Scientist: The target is a META domain-containing protein from Paracoccaceae, possibly just one domain of it. The site spans several strands, neighbouring loops and a little helix.

Target sequence: MNRLLVTAVAMATLLPIGAGADEAPLSVWSIVAVSGTATENGAEIAFSADGHASGTSGCNRFSGAVSQQGDVLTLGPLASTRMACPEPLSSQEAAIFALLGQPLRVAVDLTTGSATLTAADGATLALQRRRQ

Starting antibody Fv: VH: EVKLVESGGGLVQPGGSLKLSCAASGITINDYHMSWVRQTPEKRLEWVAYIAKGYDYSYYPDTVKGRFTISRDNAKNSLYLQMSSLRSEDTAMYYCARGGDDPFSHWSMDVWGAGTTVTVSS VL: DIQMTQSPSSLSASLGGKVTITCKASQDIAKFLAWYQHKPGKGPRLLIQYASNLQPDIPSRFTGSGSGRDYSFSISNLEPEDIAIYYCLQVHDGPTFGGGTQLEIK

Colleague: Every structure and outcome here is a computed prediction, untested by experiment. H: and L: mark the antibody's heavy and light chains, each numbered sequentially; unprefixed residues are the target's.

Scientist: What does L:N53R + L:P95F do?

Colleague: It is predicted to strengthen binding and becomes the current lead. The contacts don't explain why: L:Asn53 only grazes Glu23, neither new residue touches the target consistently, and some packing elsewhere disappears.

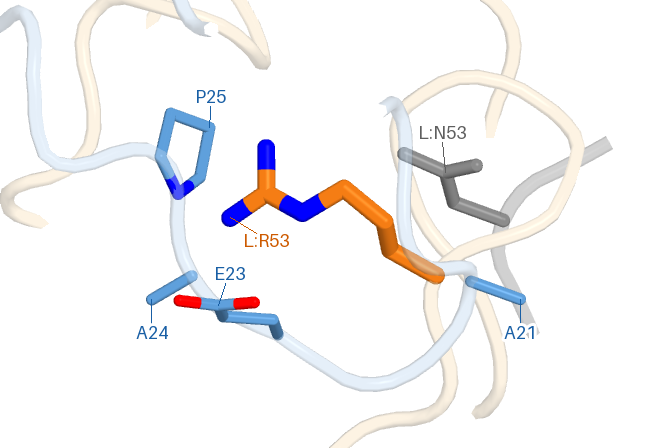
L:N53R near Glu23 and Pro25, with the old side chain gray, the new one orange and target residues blue. The close-ups each come from a single predicted structure, whose polar contacts are dashed; the description keeps to bonds found in a majority of the models.

Scientist: And H:W107F, in CDR-H3?

Colleague: It comes out ahead in the prediction and is kept. Both rings lie against Arg61, so the smaller one may simply fit there more easily.

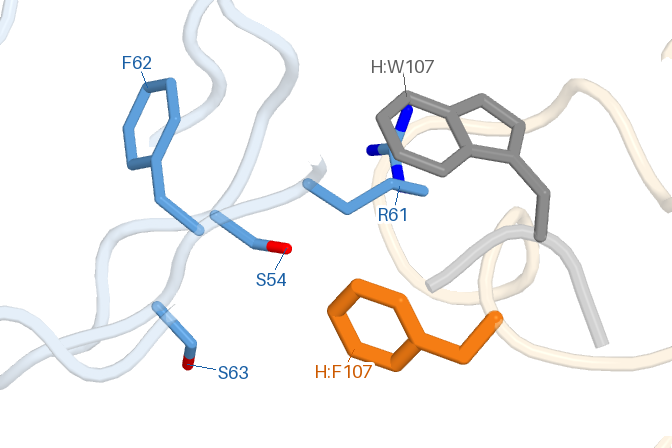
H:W107F near Arg61 and Phe62, with the old binder laid onto the new pose.

Scientist: What about H:Y55R, in CDR-H2?

Colleague: Predicted binding is about the same, so tyrosine stays. It hydrogen-bonds to Glu40 and rests on Asn41, Pro86, Pro88 and Leu89. Arginine trades these for a salt bridge to Glu40, apparently an even exchange.

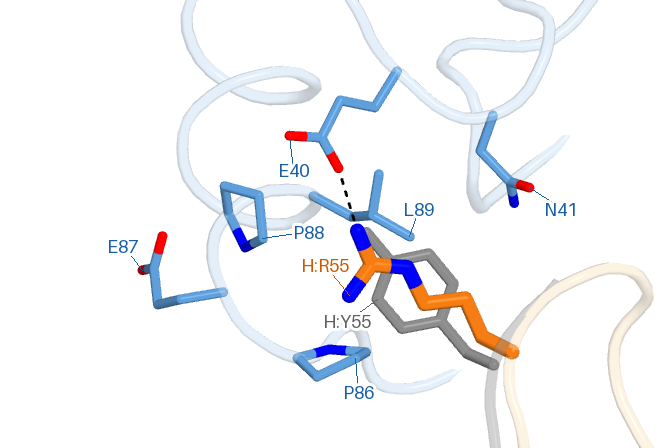
H:Y55R near Glu40, Asn41 and Pro86.

Scientist: How does H:Y50I + L:F32Y fare?

Colleague: It ranks far worse, and no reliable complex is predicted. In the current lead, H:Tyr50 covers Met83, while L:Phe32 lies along Ala79, Ser80 and Thr81. Losing the first ring or adding a hydroxyl to the second could disturb that loop's fit.

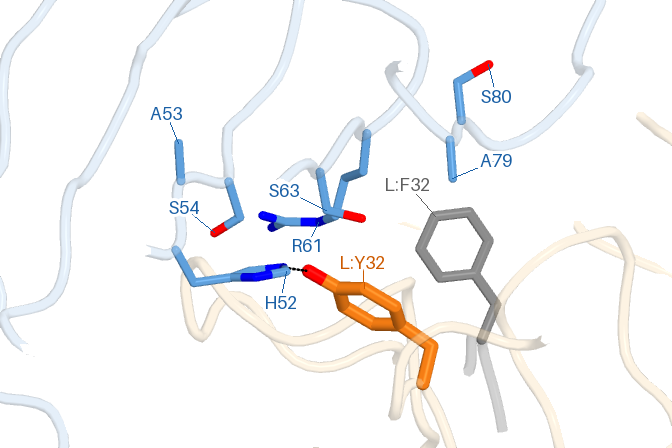
L:F32Y near Arg61, Ala79 and Ser80.

Scientist: And H:Y50L + L:F32H, at the same positions?

Colleague: Predicted binding is weaker. Leucine still reaches Met83, but histidine misses Thr81, and L:His92 loses its hydrogen bond to the Ser80 backbone. A smaller, polar ring may suit this loop less, though either edit could be responsible.

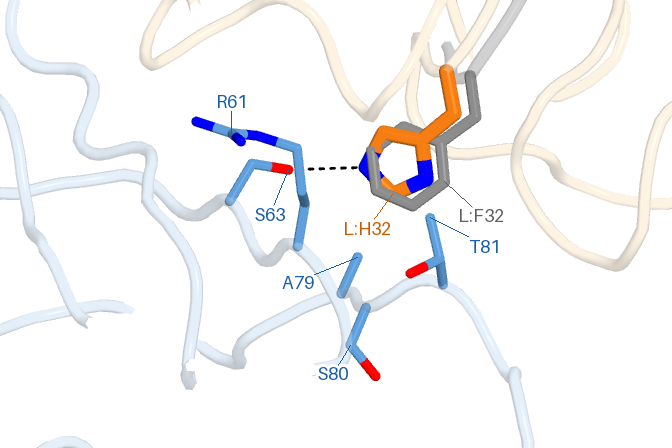
L:F32H near Ala79, Ser80 and Thr81.

Scientist: What happens with H:D102Y + H:F104T?

Colleague: The pair is expected to hurt. H:102 only brushes Arg61 either way. H:Phe104 spreads over Leu26, His52 and Ser54, whereas the short threonine retains just Leu26, making lost coverage of the strands the likelier cause.

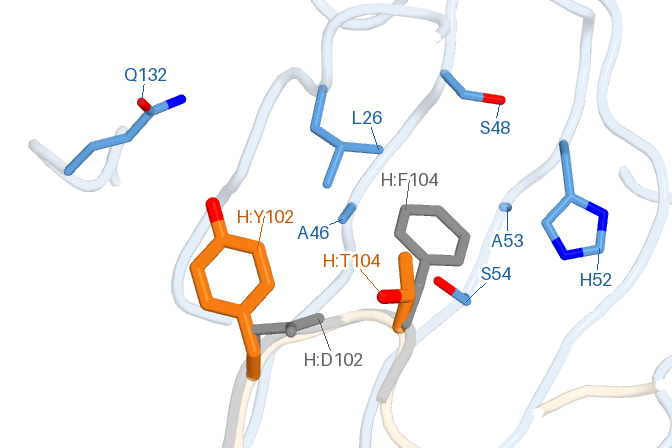
H:D102Y + H:F104T near Leu26, His52 and Ser54.

Scientist: What of H:P103A + H:H106Q + L:V91A?

Colleague: This mutant falls far behind in the prediction, with no trustworthy placement on the target. H:Pro103 normally sits against Val28 and Ala46, its backbone hydrogen-bonding to Ser54 and Arg61; H:His106 leans on Arg61, and L:Val91 scarcely reaches Thr81. Losing proline's rigidity may unsettle CDR-H3, but no edit is isolated.

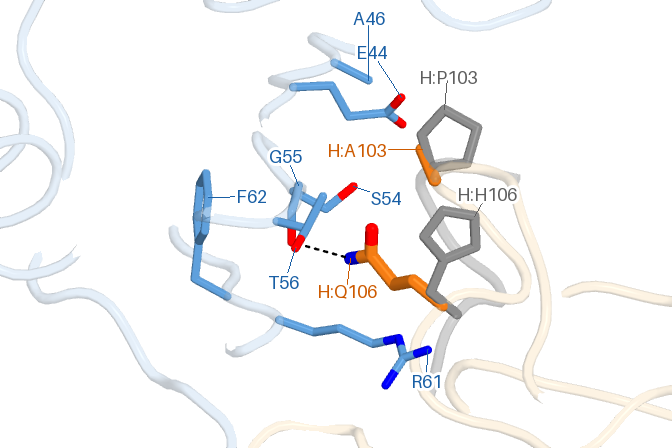
H:P103A + H:H106Q near Ala46, Ser54 and Arg61.

Scientist: And H:P103L alone?

Colleague: It is predicted to weaken binding. Leucine keeps Ala46 and the backbone bond to Arg61, but swaps Val28 for Glu44 and loses the bond to Ser54. Proline probably helps shape the loop against the strands.

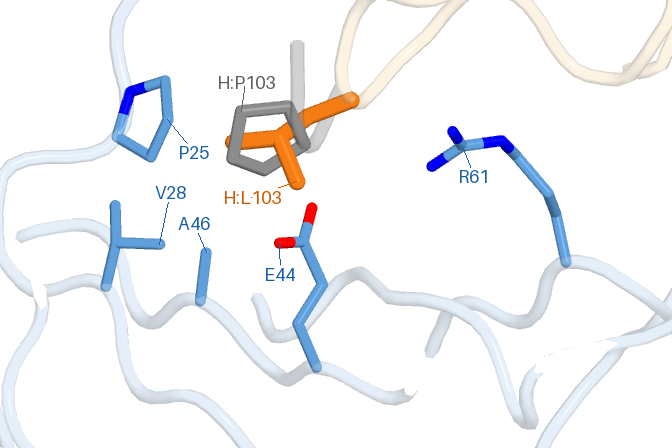
H:P103L near Val28, Glu44 and Ala46.

Scientist: What does L:H92Y do in CDR-L3?

Colleague: Predicted binding is stronger, and the edit carries forward. Histidine's hydrogen bond to the Ser80 backbone gives way to packing against Ser80 and Arg82 and a new hydrogen bond to Arg82. Backbone pairing with Arg82 survives, so the larger ring seems to add coverage without disrupting it.

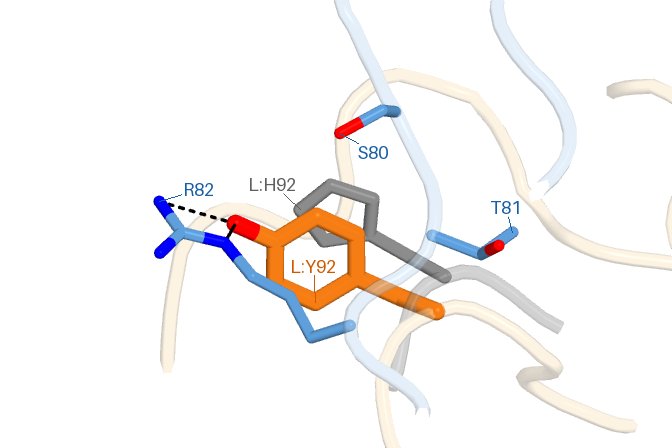
L:H92Y near Ser80, Thr81 and Arg82.

Scientist: How about H:A52F + H:G54R + H:G99W?

Colleague: Together they are expected to help, and all join the current lead. Where alanine has no lasting contact, H:Phe52 meets the nonpolar Cys59, Pro86 and Leu89. H:Arg54 hydrogen-bonds to Asn41, which glycine only skims, although H:Lys53 loses its backbone bond there. H:99 has no consistent contact either way. Covering the hydrophobic patch is a plausible gain, but the credit is shared.

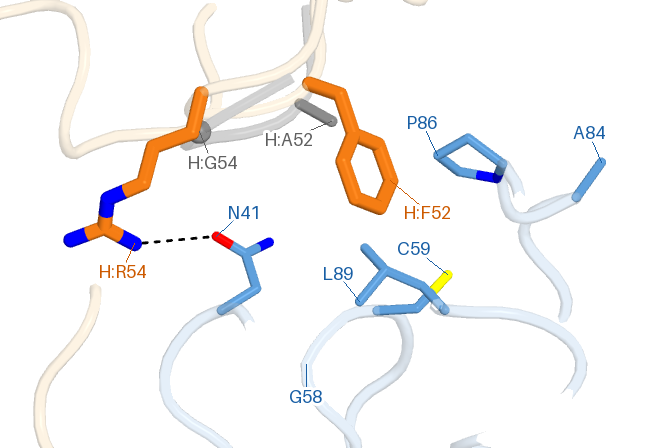
H:A52F + H:G54R near Asn41, Cys59, Pro86 and Leu89.

Scientist: And L:F32V?

Colleague: Predicted binding is far weaker. Valine hardly reaches Ser80 and Thr81 and loses Ala79, while light-chain packing on Arg82 and Met83 also goes. This single edit suggests that phenylalanine's broad ring helps seat the light chain along the loop.

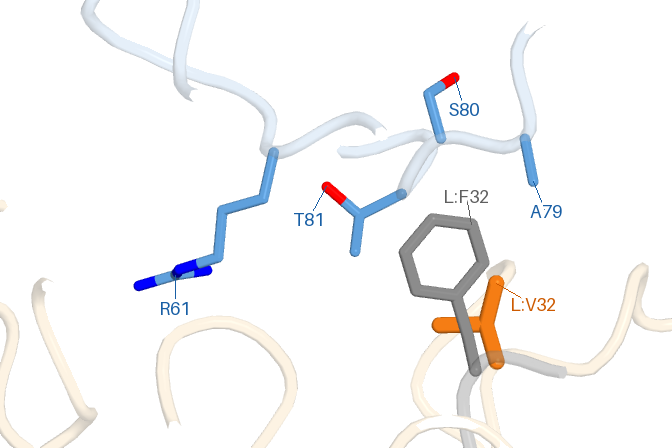
L:F32V near Ala79, Ser80 and Thr81.

Scientist: What comes of H:F52L + H:F104L + L:Y50I?

Colleague: The prediction is essentially level, so the current lead stands. H:Leu52 keeps Cys59 and Pro86, H:Leu104 keeps only Leu26, and L:Ile50 drops tyrosine's hydrogen bond to Ser63. The contacts don't explain this tolerance; perhaps leucine preserves enough hydrophobic burial.

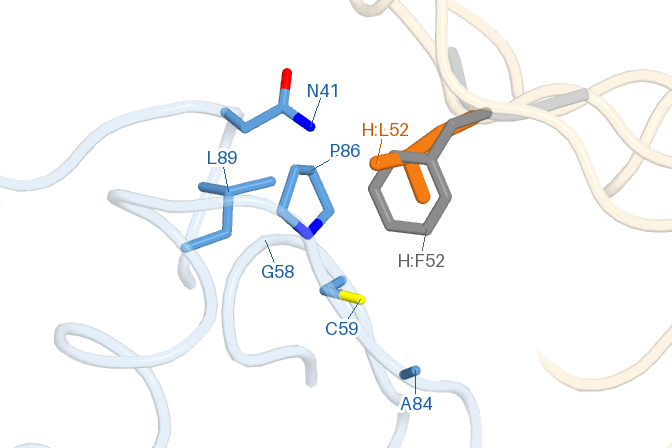
H:F52L near Cys59, Pro86 and Leu89.

Scientist: What about the reversion L:R53N?

Colleague: It ranks about the same, and arginine stays. Arginine only grazes His52 here, and asparagine has no stable contact. That hints that L:P95F, whose ring now touches Met83, matters more in their original pairing, though the background has changed.

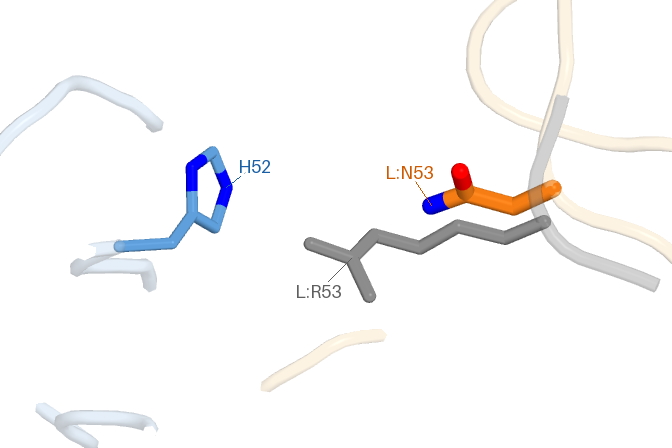
L:R53N near His52.

Scientist: And H:H106Q + L:Q55S?

Colleague: This mutant comes out ahead in the prediction and becomes the current lead. Histidine only brushes Ser54 and Arg61. Glutamine hydrogen-bonds to the Gly55 backbone, lies against Thr56 and Arg61, and bonds to Arg61 through its own backbone. L:Arg53 also gains a hydrogen bond to Ser54. Since L:55 has no steady contact either way, H:Gln106 is the likelier contributor, despite appearing in an earlier rejected combination.

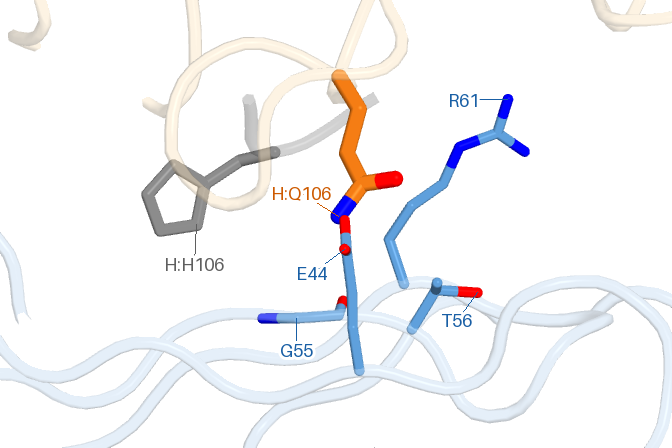
H:H106Q near Gly55, Thr56 and Arg61, with the old binder laid onto the new pose.

Scientist: What does H:F52Y do?

Colleague: It is expected to hurt. Tyrosine gains a hydrogen bond to the Ala84 backbone and keeps Pro86, but leaves Cys59, Met83 and Leu89. Accommodating the hydroxyl may pull the ring off the hydrophobic patch.

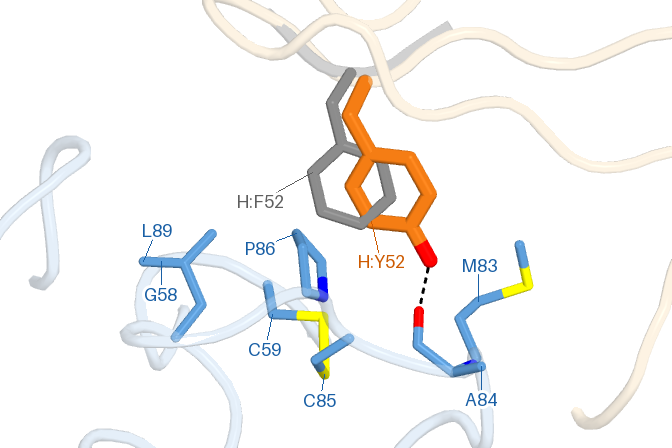
H:F52Y near Cys59, Ala84 and Pro86.

Scientist: How does H:F52K + H:F107W + L:A30H compare?

Colleague: It is predicted to weaken binding greatly. Lysine retains only Pro86 from that patch, and tryptophan keeps Arg61 but loses Phe62, although histidine meets Ala79 more fully than alanine. A charge on a nonpolar surface is a likely cost, and the mutant also undoes the favorable H:W107F.

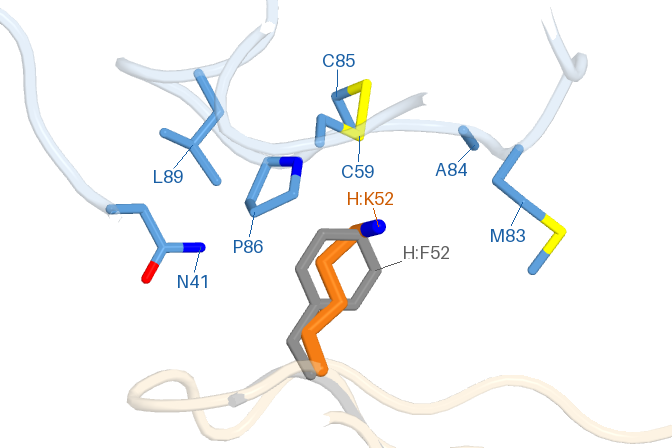
H:F52K near Cys59, Met83, Pro86 and Leu89.

Scientist: And H:Y57R + L:F32M + L:R53L?

Colleague: It comes out far behind in the prediction. H:Arg57 keeps Pro86 but loses tyrosine's hold on Ala84 and Cys85, and L:Leu53 cannot make arginine's hydrogen bonds to Ser54 and Ser63. Methionine retains phenylalanine's partners, which points toward the other edits without clearing it.

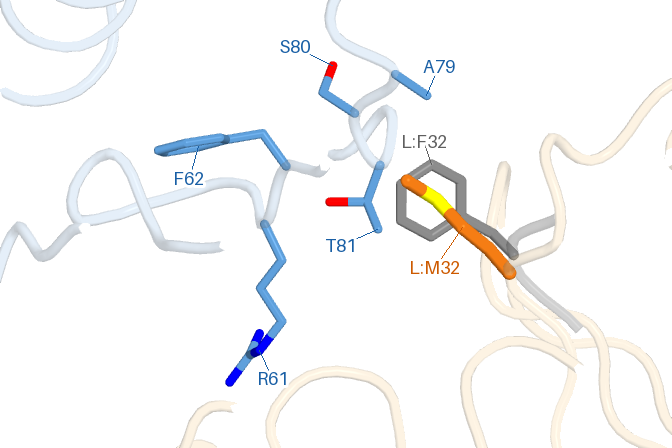
L:F32M near Ala79, Ser80 and Thr81.

Scientist: Which design is best overall?

Colleague: The one carrying H:A52F + H:G54R + H:G99W + H:H106Q + H:W107F + L:N53R + L:Q55S + L:H92Y + L:P95F. Its predicted binding is far stronger than the starting design's, and its interface is modelled with confidence.

Final sequence: VH: EVKLVESGGGLVQPGGSLKLSCAASGITINDYHMSWVRQTPEKRLEWVAYIFKRYDYSYYPDTVKGRFTISRDNAKNSLYLQMSSLRSEDTAMYYCARWGDDPFSQFSMDVWGAGTTVTVSS VL: DIQMTQSPSSLSASLGGKVTITCKASQDIAKFLAWYQHKPGKGPRLLIQYASRLSPDIPSRFTGSGSGRDYSFSISNLEPEDIAIYYCLQVYDGFTFGGGTQLEIK

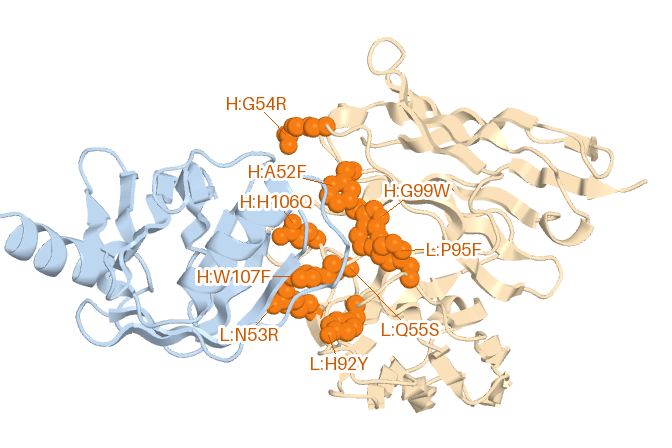
The final complex, with the target pale blue, the binder pale orange and side chains that differ from the start as orange spheres.

Scientist: So what does this target want from a binder?

Colleague: The predictions favor broad coverage from Ala79 to Leu89: phenylalanine at L:32, tyrosine at L:92 against Arg82, and a nonpolar side chain at H:52, with H:Tyr50 and H:Tyr57 retained alongside. On the strands, they favor rigid H:Pro103, a hydrophobic H:104, hydrogen-bonding H:Gln106 and phenylalanine over tryptophan at H:107 beside Arg61. Leucine appears tolerable at H:52 and H:104, as does arginine at H:55.

They argue against shrinking L:Phe32, replacing H:Pro103, or putting polar groups at H:52 and probably H:104. In these models, a new hydrogen bond does not necessarily repay the packing it displaces.